# Changes to an antibody Fv against a MucBP domain-containing protein

The target was a MucBP domain-containing protein from Bacilli.

Target sequence: PVTVKYQDSEGNQLAEPTVLSGKVGLPYASEAKEIPGWYVVETPDNASGIFSEEAQEVVYVYERSDAAPVTVKYQDSEG

Starting heavy and light chains, each numbered sequentially: VH: QVQLVQSGAEVKKPGASVKVSCKASGYTSTSLLDNWVRQAPGQGLEWMGWIVPEFGFQDYAQKVQGRVTMTADTSTSTAYMDLRSLRSDDTAVYYCARNGVDYSYGEFDVWGQGTTVTVSS VL: DIVMTQTPLSLSVTPGQPASISCKSSQSLVDSDGYNFLYWYLQKPGQPPQLLIYESSNEFSGVPDRFSGSGSGTDFTLKISRVEAEDVGIYYCMQGLDTELTFGQGTKVEIK

Co-folded model of the target and the binder:
């Protein structure tokens, strides 16, 4: 199987892993999850590929989005 | 919002080649797994092959092995199917189909509109 | 190659009545983890195929509840509990166990 993991730079889990199943030699593809407050900084080289006999891991690495205070500008006119 | 848009219809003579393109739009990921399926007039669906563009892995159906090449350009999100030494029984509608990302193989969730290839003398 | 055999090849159904399509494979489609590599597709007139059922019995996103799949191993069934006019088209089963994917012959469903 292929286990797709979503982690921060320290290895902390940010979302539940996705497990892909397939016979050896079949293709797989994955993508990063959208995780509120985080953005992808590292897409793994094996984001897509072929199932192998050994278990495989696909790891997306995230960093916190800039959490600067939200300055909401309620502009009724399009200025 | 994901769409696969294929190149237009082709009319060819036996012995010629055809190259069909399949451009993906609406994707945020570069991880692609594309399949090609054809359908002769009045007939069922026939799988032709798949390609994993990022690594250049591909596999072709035995019936077309040796006559087909599948390629992709990840910078333009476009897959290609080149079928050579055309015969009249290659007359068909050719579809590209995308295996859903994070899905197991066989879950083709997006299909192109089809490209009609007619091979006649 | 895994041969996929559908029956019937054609159905003519009164609107609102059920329909049932059988698909048999020449070898088991279950892997060691219990996953059934069996899929159902619908091709409506003038359209490309669309995925209905994956893993034998799971409805794909957006598919109406009147569609259901069942079966395991070599014998699979697609049921439409109440056929509507929009369900007209050709239904295909497909196996995804081998690298060389194969489809059944198709079952044409028409409204009579």
């Amino acid at each position: 199987p292929v286990t797709v993991k979503y982690q921060d730079s320290e290895g902390n889990q940010l979302a539940e892993p996705t497990v892909l199943s397939g016979k050896v030699g079949l293709p797989y593809a994955s993508e990063a999850k959208e995780i509120p407050g985080w953005y992808v900084v590292e897409t793994p080289d094996n984001a897509s590929g072929i199932f192998s006999e050994e278990a495989q891991e696909v790891v997306y690495v995230y960093e916190r989005s800039d959490a600067a205070p939200v300055t909401v500008k309620y502009q009724d006119s399009e200025g | 919002q994901v769409q696969l848009v294929q190149s237009g219809a082709e009319v060819k003579k036996p012995g010629a080649s055809v190259k069909v393109s399949c451009k993906a739009s609406g994707y945020t990921s570069t991880s692609l797994l594309d399949n090609w399926v054809r359908q002769a007039p009045g007939q069922g669906l026939e799988w032709m092959g798949w390609i994993v563009p990022e690594f250049g892995f591909q596999d072709y159906a035995q019936k077309v092995q040796g006559r087909v090449t599948m390629t992709a350009d990840t910078s333009t999100s476009t897959a290609y199917m080149d079928l050579r030494s055309l015969r009249s029984d290659d007359t068909a509608v050719y579809y590209c189909a995308r295996n859903g990302v994070d899905y197991s193989y066989g879950e083709f969730d997006v299909w192109g509109q089809g490209t009609t290839v007619t091979v006649s003398s | 190659d895994i041969v996929m055999t559908q029956t019937p090849l054609s159905l003519s159904v009164t609107p609102g009545q059920p329909a049932s399509i059988s698909c048999k494979s020449s070898q088991s489609l279950v892997d060691s983890d219990g996953y059934n590599f069996l899929y159902w597709y619908l091709q409506k007139p003038g359209q490309p195929p669309q995925l209905l059922i994956y893993e034998s019995s799971n409805e794909f996103s957006g598919v109406p509840d009147r569609f259901s799949g069942s079966g395991s191993g070599t014998d699979f069934t697609l049921k439409i509990s109440r056929v509507e006019a929009e369900d007209v088209g050709i239904y295909y089963c497909m196996q995804g166990l081998d690298t060389e994917l194969t489809f059944g012959q198709g079952t044409k469903v028409e409204i009579k």

All structures and all gains or losses in binding were computed predictions, and none was checked by experiment.

## Heavy Ser29 to His and Tyr105 to Ile

Changing heavy Ser29 to His in CDR-H1 and heavy Tyr105 to Ile in CDR-H3 was computed to be unfavorable. Neither this design nor the starting one could be placed reliably on the target, so contacts offered no explanation. The starting design remained the parent sequence.

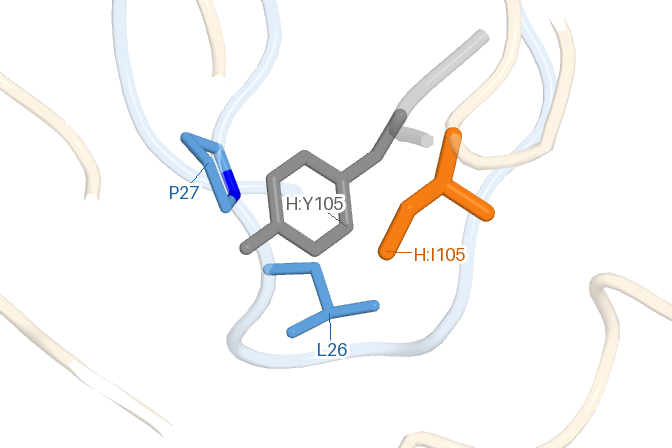
Heavy Tyr105 to Ile, with the old side chain gray, the new one orange, and target Leu26 and Pro27 blue. Each close-up shows one of several predicted models, with close polar atoms joined by dashes; the text counts only contacts that most of the models share.

## Heavy Val52 to Leu and Asp102 to Asn

Heavy Val52 to Leu (CDR-H2) with heavy Asp102 to Asn (CDR-H3) was computed to be favorable, and both entered the parent sequence. A defined binding mode now emerged. Heavy Leu52 rested against target Pro27 and Gly49. Heavy Asn102 formed a backbone-to-backbone hydrogen bond with target Ala29, lay against Ser30 and hydrogen-bonded to the backbone of Glu31. Removing a negative charge beside that glutamate plausibly helped, although this design did not separate the two changes.

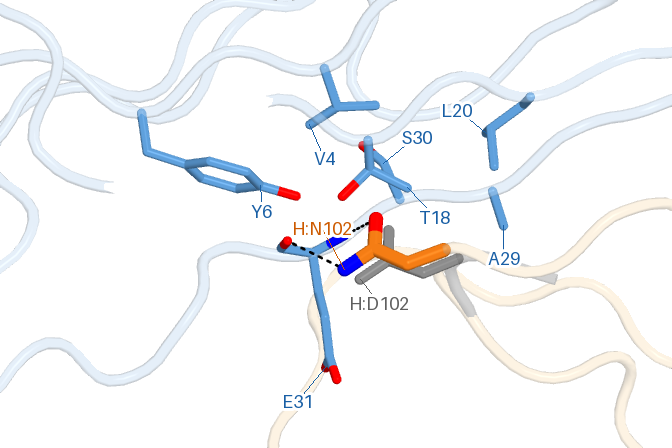
Heavy Asp102 to Asn among target residues including Ala29, Ser30 and Glu31.

## Heavy Leu52 to Ile and Phe57 to Val

In CDR-H2, heavy Leu52 to Ile plus Phe57 to Val was computed to be about neutral, leaving the parent sequence as it was. Isoleucine met target Pro27 and Gly49 as leucine had, while the shorter valine lost the phenylalanine's contact with target Ile50. That contact appeared dispensable, unless the two changes offset each other.

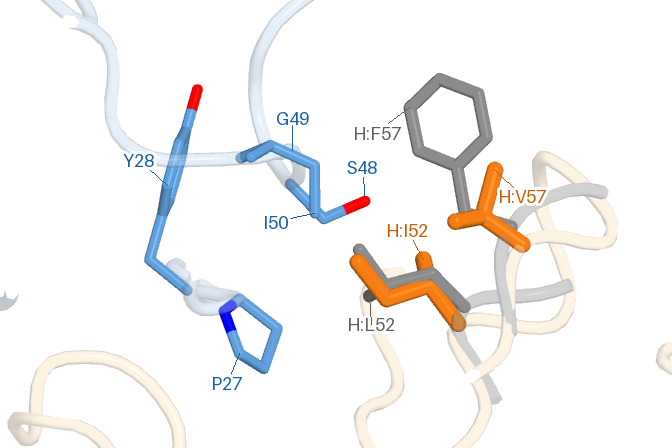
Heavy Leu52 to Ile and Phe57 to Val, with target Pro27, Gly49 and Ile50.

## Light Tyr35 to Ile

Light Tyr35 to Ile, in CDR-L1, made essentially no computed difference and was not kept. The tyrosine had leaned on target Ser21, which isoleucine only grazed, suggesting that the ring contributed little there.

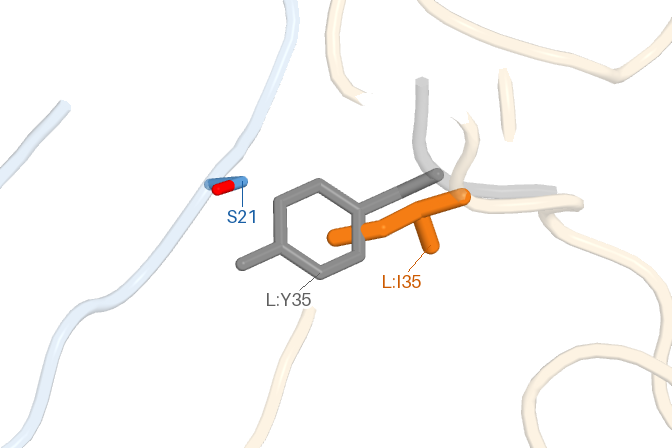
Light Tyr35 to Ile beside target Ser21.

## Heavy Ser104 to Leu and light Leu97 to Tyr

The design with heavy Ser104 to Leu (CDR-H3) and light Leu97 to Tyr (CDR-L3) was computed to be favorable and became the parent sequence. Serine had scarcely reached target Leu20 and Ser21, whereas leucine packed against both. Light Tyr97, like the leucine before it, only brushed target Lys23 and Leu26. Target Ser21 also gained a hydrogen bond from light Asp31 and contact with light Asp33. Covering the nonpolar target Leu20 was a possible benefit, but neither change was tested alone.

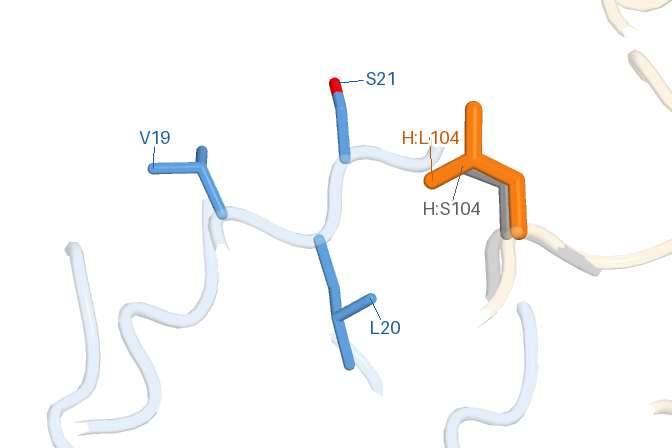
Heavy Ser104 to Leu, with target Val19, Leu20 and Ser21.

## Heavy Leu52 to Phe, Asn102 to Gln and Leu104 to Phe

Together, heavy Leu52 to Phe, Asn102 to Gln and Leu104 to Phe were computed to be strongly unfavorable and were dropped. The parent residues had engaged target Pro27 and Gly49, Ala29 through Glu31, and Leu20 and Ser21, respectively. Afterward the antibody had no dependable placement. All three replacements were larger, so crowding was a possible cause.

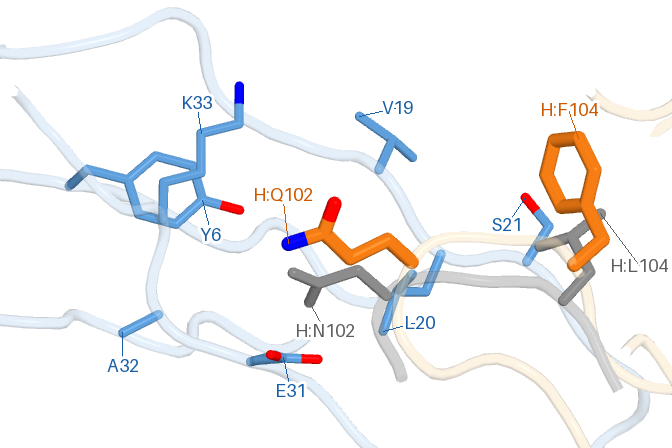
Heavy Asn102 to Gln and Leu104 to Phe, with target residues including Tyr6, Leu20, Ser21 and Glu31.

## Heavy Val101 to Pro

Heavy Val101 to Pro, in CDR-H3, was computed to be favorable and was carried forward. Valine had touched target Ala29, Ser30 and Glu31, and proline kept the last two. Heavy Asn102 gained contact with target Thr18, and light Tyr97 settled against target Lys23. Hydrogen bonds were lost between heavy Ser29 and target Glu31, and between heavy Ser31 and the backbone of target Ser30. This mixed exchange did not clearly explain the gain. Proline restricts the backbone and may have held the loop in a suitable shape.

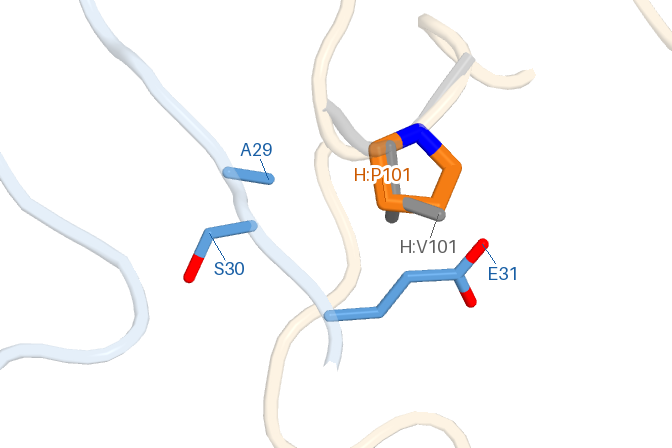
Heavy Val101 to Pro beside target Ala29, Ser30 and Glu31.

## Heavy Pro101 to Thr and light Asp31 to Gly

Pairing heavy Pro101 to Thr with light Asp31 to Gly (CDR-L1) was computed to be highly unfavorable, and the parent sequence stood. The proline had rested on target Ser30 and Glu31, and the aspartate had hydrogen-bonded to target Ser21. No trustworthy arrangement of the complex remained, perhaps because both loops had become more flexible.

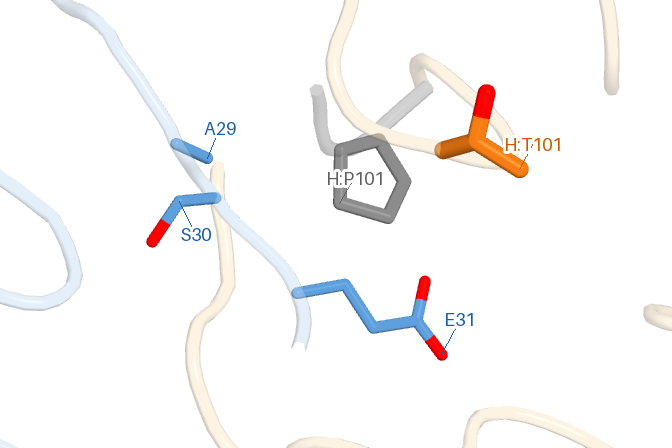
Heavy Pro101 to Thr, with target Ala29, Ser30 and Glu31.

## Heavy Phe55 to Leu and Pro101 to Tyr

Heavy Phe55 to Leu (CDR-H2) with heavy Pro101 to Tyr was computed to be unfavorable and was set aside. Phenylalanine had packed against target Ser48, while leucine only skimmed Ser48 and Gly49. Tyrosine added target Ala29 to the proline's contacts, but heavy Asn102 lost target Thr18. The pattern resembled that with valine, hinting that loop shape mattered more at heavy position 101 than extra contact.

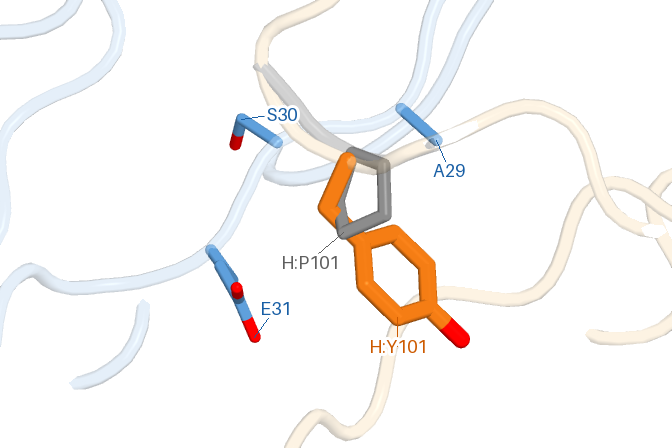
Heavy Pro101 to Tyr next to target Ala29, Ser30 and Glu31.

## Light Asp33 to Lys, Phe37 to Met and Tyr97 to Trp

A strongly unfavorable effect was computed for light Asp33 to Lys, Phe37 to Met and Tyr97 to Trp, so none was kept. In CDR-L1, lysine lost the aspartate's hydrogen bond and packing with target Ser21, and methionine lost the phenylalanine's faint contact with target Ser21 and Gly22. Light Tyr35 also stopped packing against that serine. Tryptophan met target Lys23 as tyrosine had, so the damage seemed to center on target Ser21.

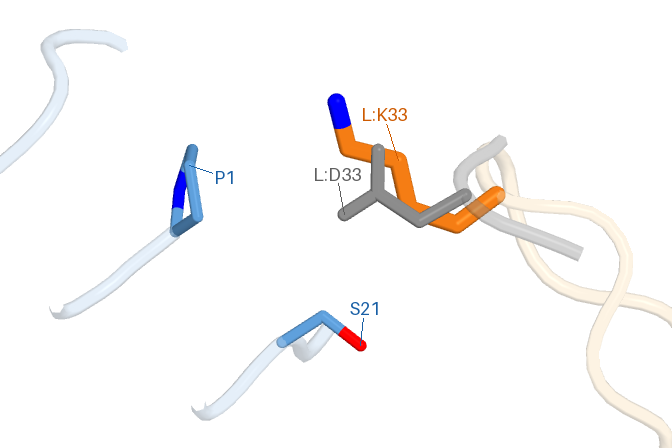
Light Asp33 to Lys, with target Pro1 and Ser21.

## Heavy Asn102 to Asp

Reverting heavy Asn102 to Asp was, on its own, computed to be strongly unfavorable, and asparagine stayed. Aspartate kept the backbone pairing with target Ala29 and the contacts with Thr18 and Ser30. However, it lost the hydrogen bond to the backbone of target Glu31 and put a negative charge near that glutamate. Heavy Leu104 also lost its packing with target Leu20. Asparagine's amide can donate a hydrogen bond and a carboxylate cannot, so the missing donor and the repulsion probably explained the result.

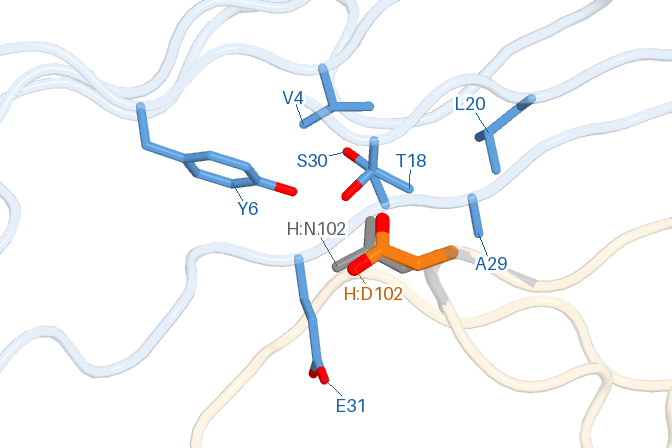
Heavy Asn102 to Asp among target residues including Thr18, Ala29, Ser30 and Glu31.

## Heavy Pro101 to Thr and light Asp31 to Glu

The combination of heavy Pro101 to Thr and light Asp31 to Glu was computed to be very unfavorable and was discarded. Threonine kept contact with target Glu31 but not Ser30. The longer glutamate gave up the hydrogen bond to target Ser21 and merely grazed Lys23. The interface appeared to shift: heavy Asn102 lost its backbone bond to target Ala29, heavy Leu52 left target Pro27, and light Asp33 lost packing with target Ser21. New contacts with target Gly22, Ala29 and Phe51 did not compensate. Threonine was never tried alone, so its share was uncertain.

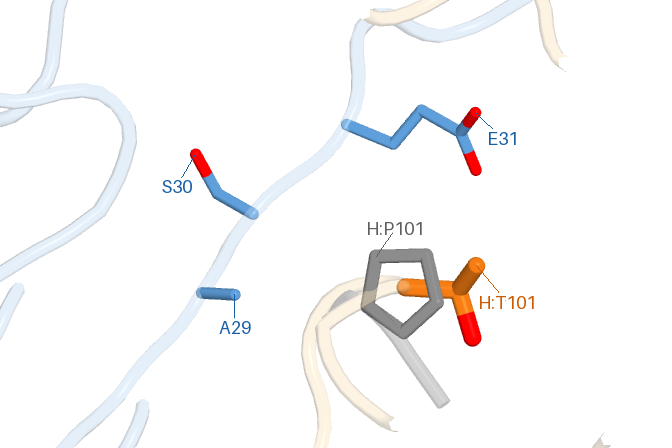
Heavy Pro101 to Thr near target Ala29, Ser30 and Glu31.

## Heavy Phe55 to Asn, heavy Tyr105 to Pro and light Thr99 to Ser

Heavy Phe55 to Asn, heavy Tyr105 to Pro and light Thr99 to Ser (CDR-L3) were computed to be unfavorable by a wide margin and were not adopted. Packing faded to marginal contact between heavy position 55 and target Ser48, and between light position 99 and target Leu26. Proline retained target Leu26 but traded Pro27 for Phe51. Target Ser21 also lost its hydrogen bond with light Asp31 and its packing with light Asp33. The smaller side chains may have left the nonpolar target Leu26 and Pro27 poorly covered.

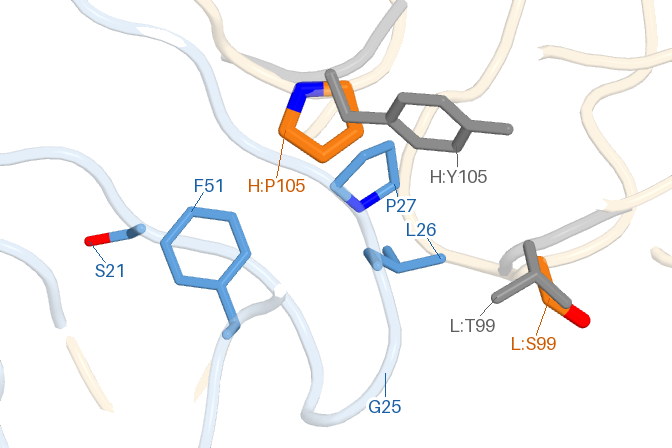
Heavy Tyr105 to Pro and light Thr99 to Ser, with target Leu26, Pro27 and Phe51.

## Heavy Asp34 to Ile, Phe57 to Lys and Glu107 to Gln

Changing heavy Asp34 to Ile, Phe57 to Lys and Glu107 to Gln was computed to be favorable, and all three joined the parent sequence. Heavy positions 34 (CDR-H1) and 107 (CDR-H3) had no persistent target contact before or after, and lysine lay against target Ile50 as phenylalanine had. Heavy Ser31 gained hydrogen bonds to the target backbone at Ser30 and Ala47, and heavy Phe55 reached target Ile50. Each change made the antibody's net charge more positive, which may have suited this acidic target, but none could be credited individually.

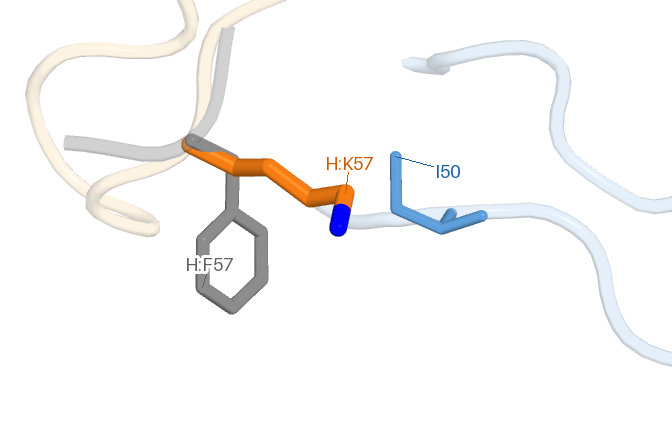
Heavy Phe57 to Lys beside target Ile50.

## Heavy Ser29 to Arg

Heavy Ser29 to Arg was computed to be roughly neutral and was not retained. Serine had only brushed target Ser30 and Glu31. Arginine made no lasting contact, even with the oppositely charged glutamate.

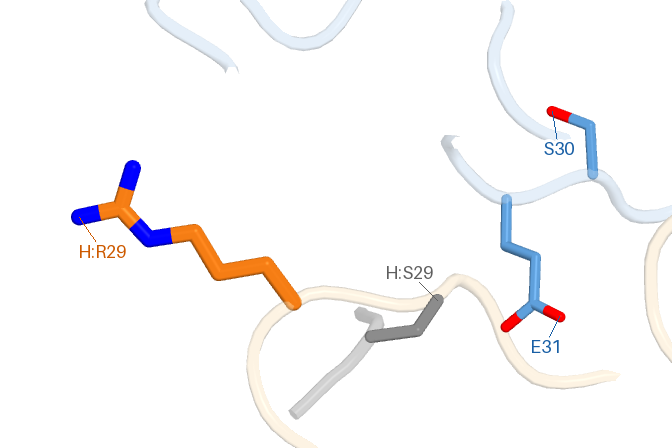
Heavy Ser29 to Arg, with target Ser30 and Glu31.

## The resulting design and what the target wanted

The best design carried heavy Ile34, Leu52, Lys57, Pro101, Asn102, Leu104 and Gln107, plus light Tyr97. It was computed to be far more favorable than the start, with a confidently modelled interface.

Final sequence: VH: QVQLVQSGAEVKKPGASVKVSCKASGYTSTSLLINWVRQAPGQGLEWMGWILPEFGKQDYAQKVQGRVTMTADTSTSTAYMDLRSLRSDDTAVYYCARNGPNYLYGQFDVWGQGTTVTVSS VL: DIVMTQTPLSLSVTPGQPASISCKSSQSLVDSDGYNFLYWYLQKPGQPPQLLIYESSNEFSGVPDRFSGSGSGTDFTLKISRVEAEDVGIYYCMQGYDTELTFGQGTKVEIK

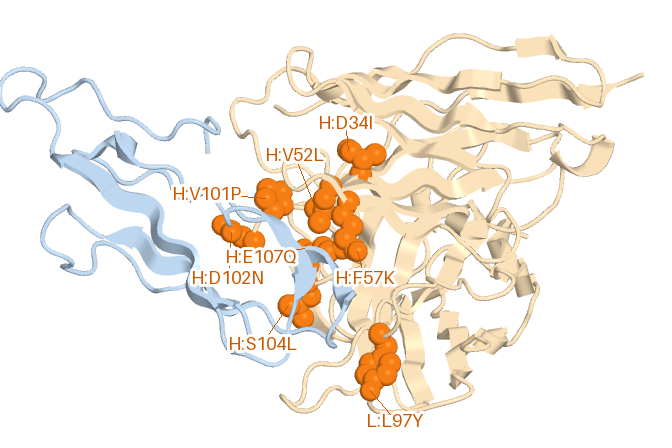
The final complex, with the target pale blue, the antibody pale orange and side chains that differ from the start as orange spheres.

The predictions favored an interface built around CDR-H3. The clearest preference was for neutral asparagine at heavy position 102, hydrogen-bonded to target Tyr6 and the backbone of Ala29 and Glu31, with proline at heavy position 101. Heavy Leu104 covered target Leu20, and the ring of heavy Tyr105 covered target Leu26 and Pro27. Nonpolar heavy Leu33, Trp50, Leu52 and Phe55 spread across target Pro27 and Ser48 through Ile50.

Polar contacts completed the modelled site. Heavy Ser31 bonded to the target backbone, and the short acids light Asp31 and Asp33 bonded to target Ser21. Light Asp98 formed a salt bridge with target Lys23, against which light Tyr97 packed.

The predictions tolerated some variation at heavy positions 29 and 57 and light position 35, but strongly disfavored an acid at heavy position 102, beside target Glu31. On the weaker evidence of combined changes, they also argued against enlarging heavy residues 52, 102 and 104, removing the rings at heavy positions 55 and 105, or replacing light Asp31 and Asp33.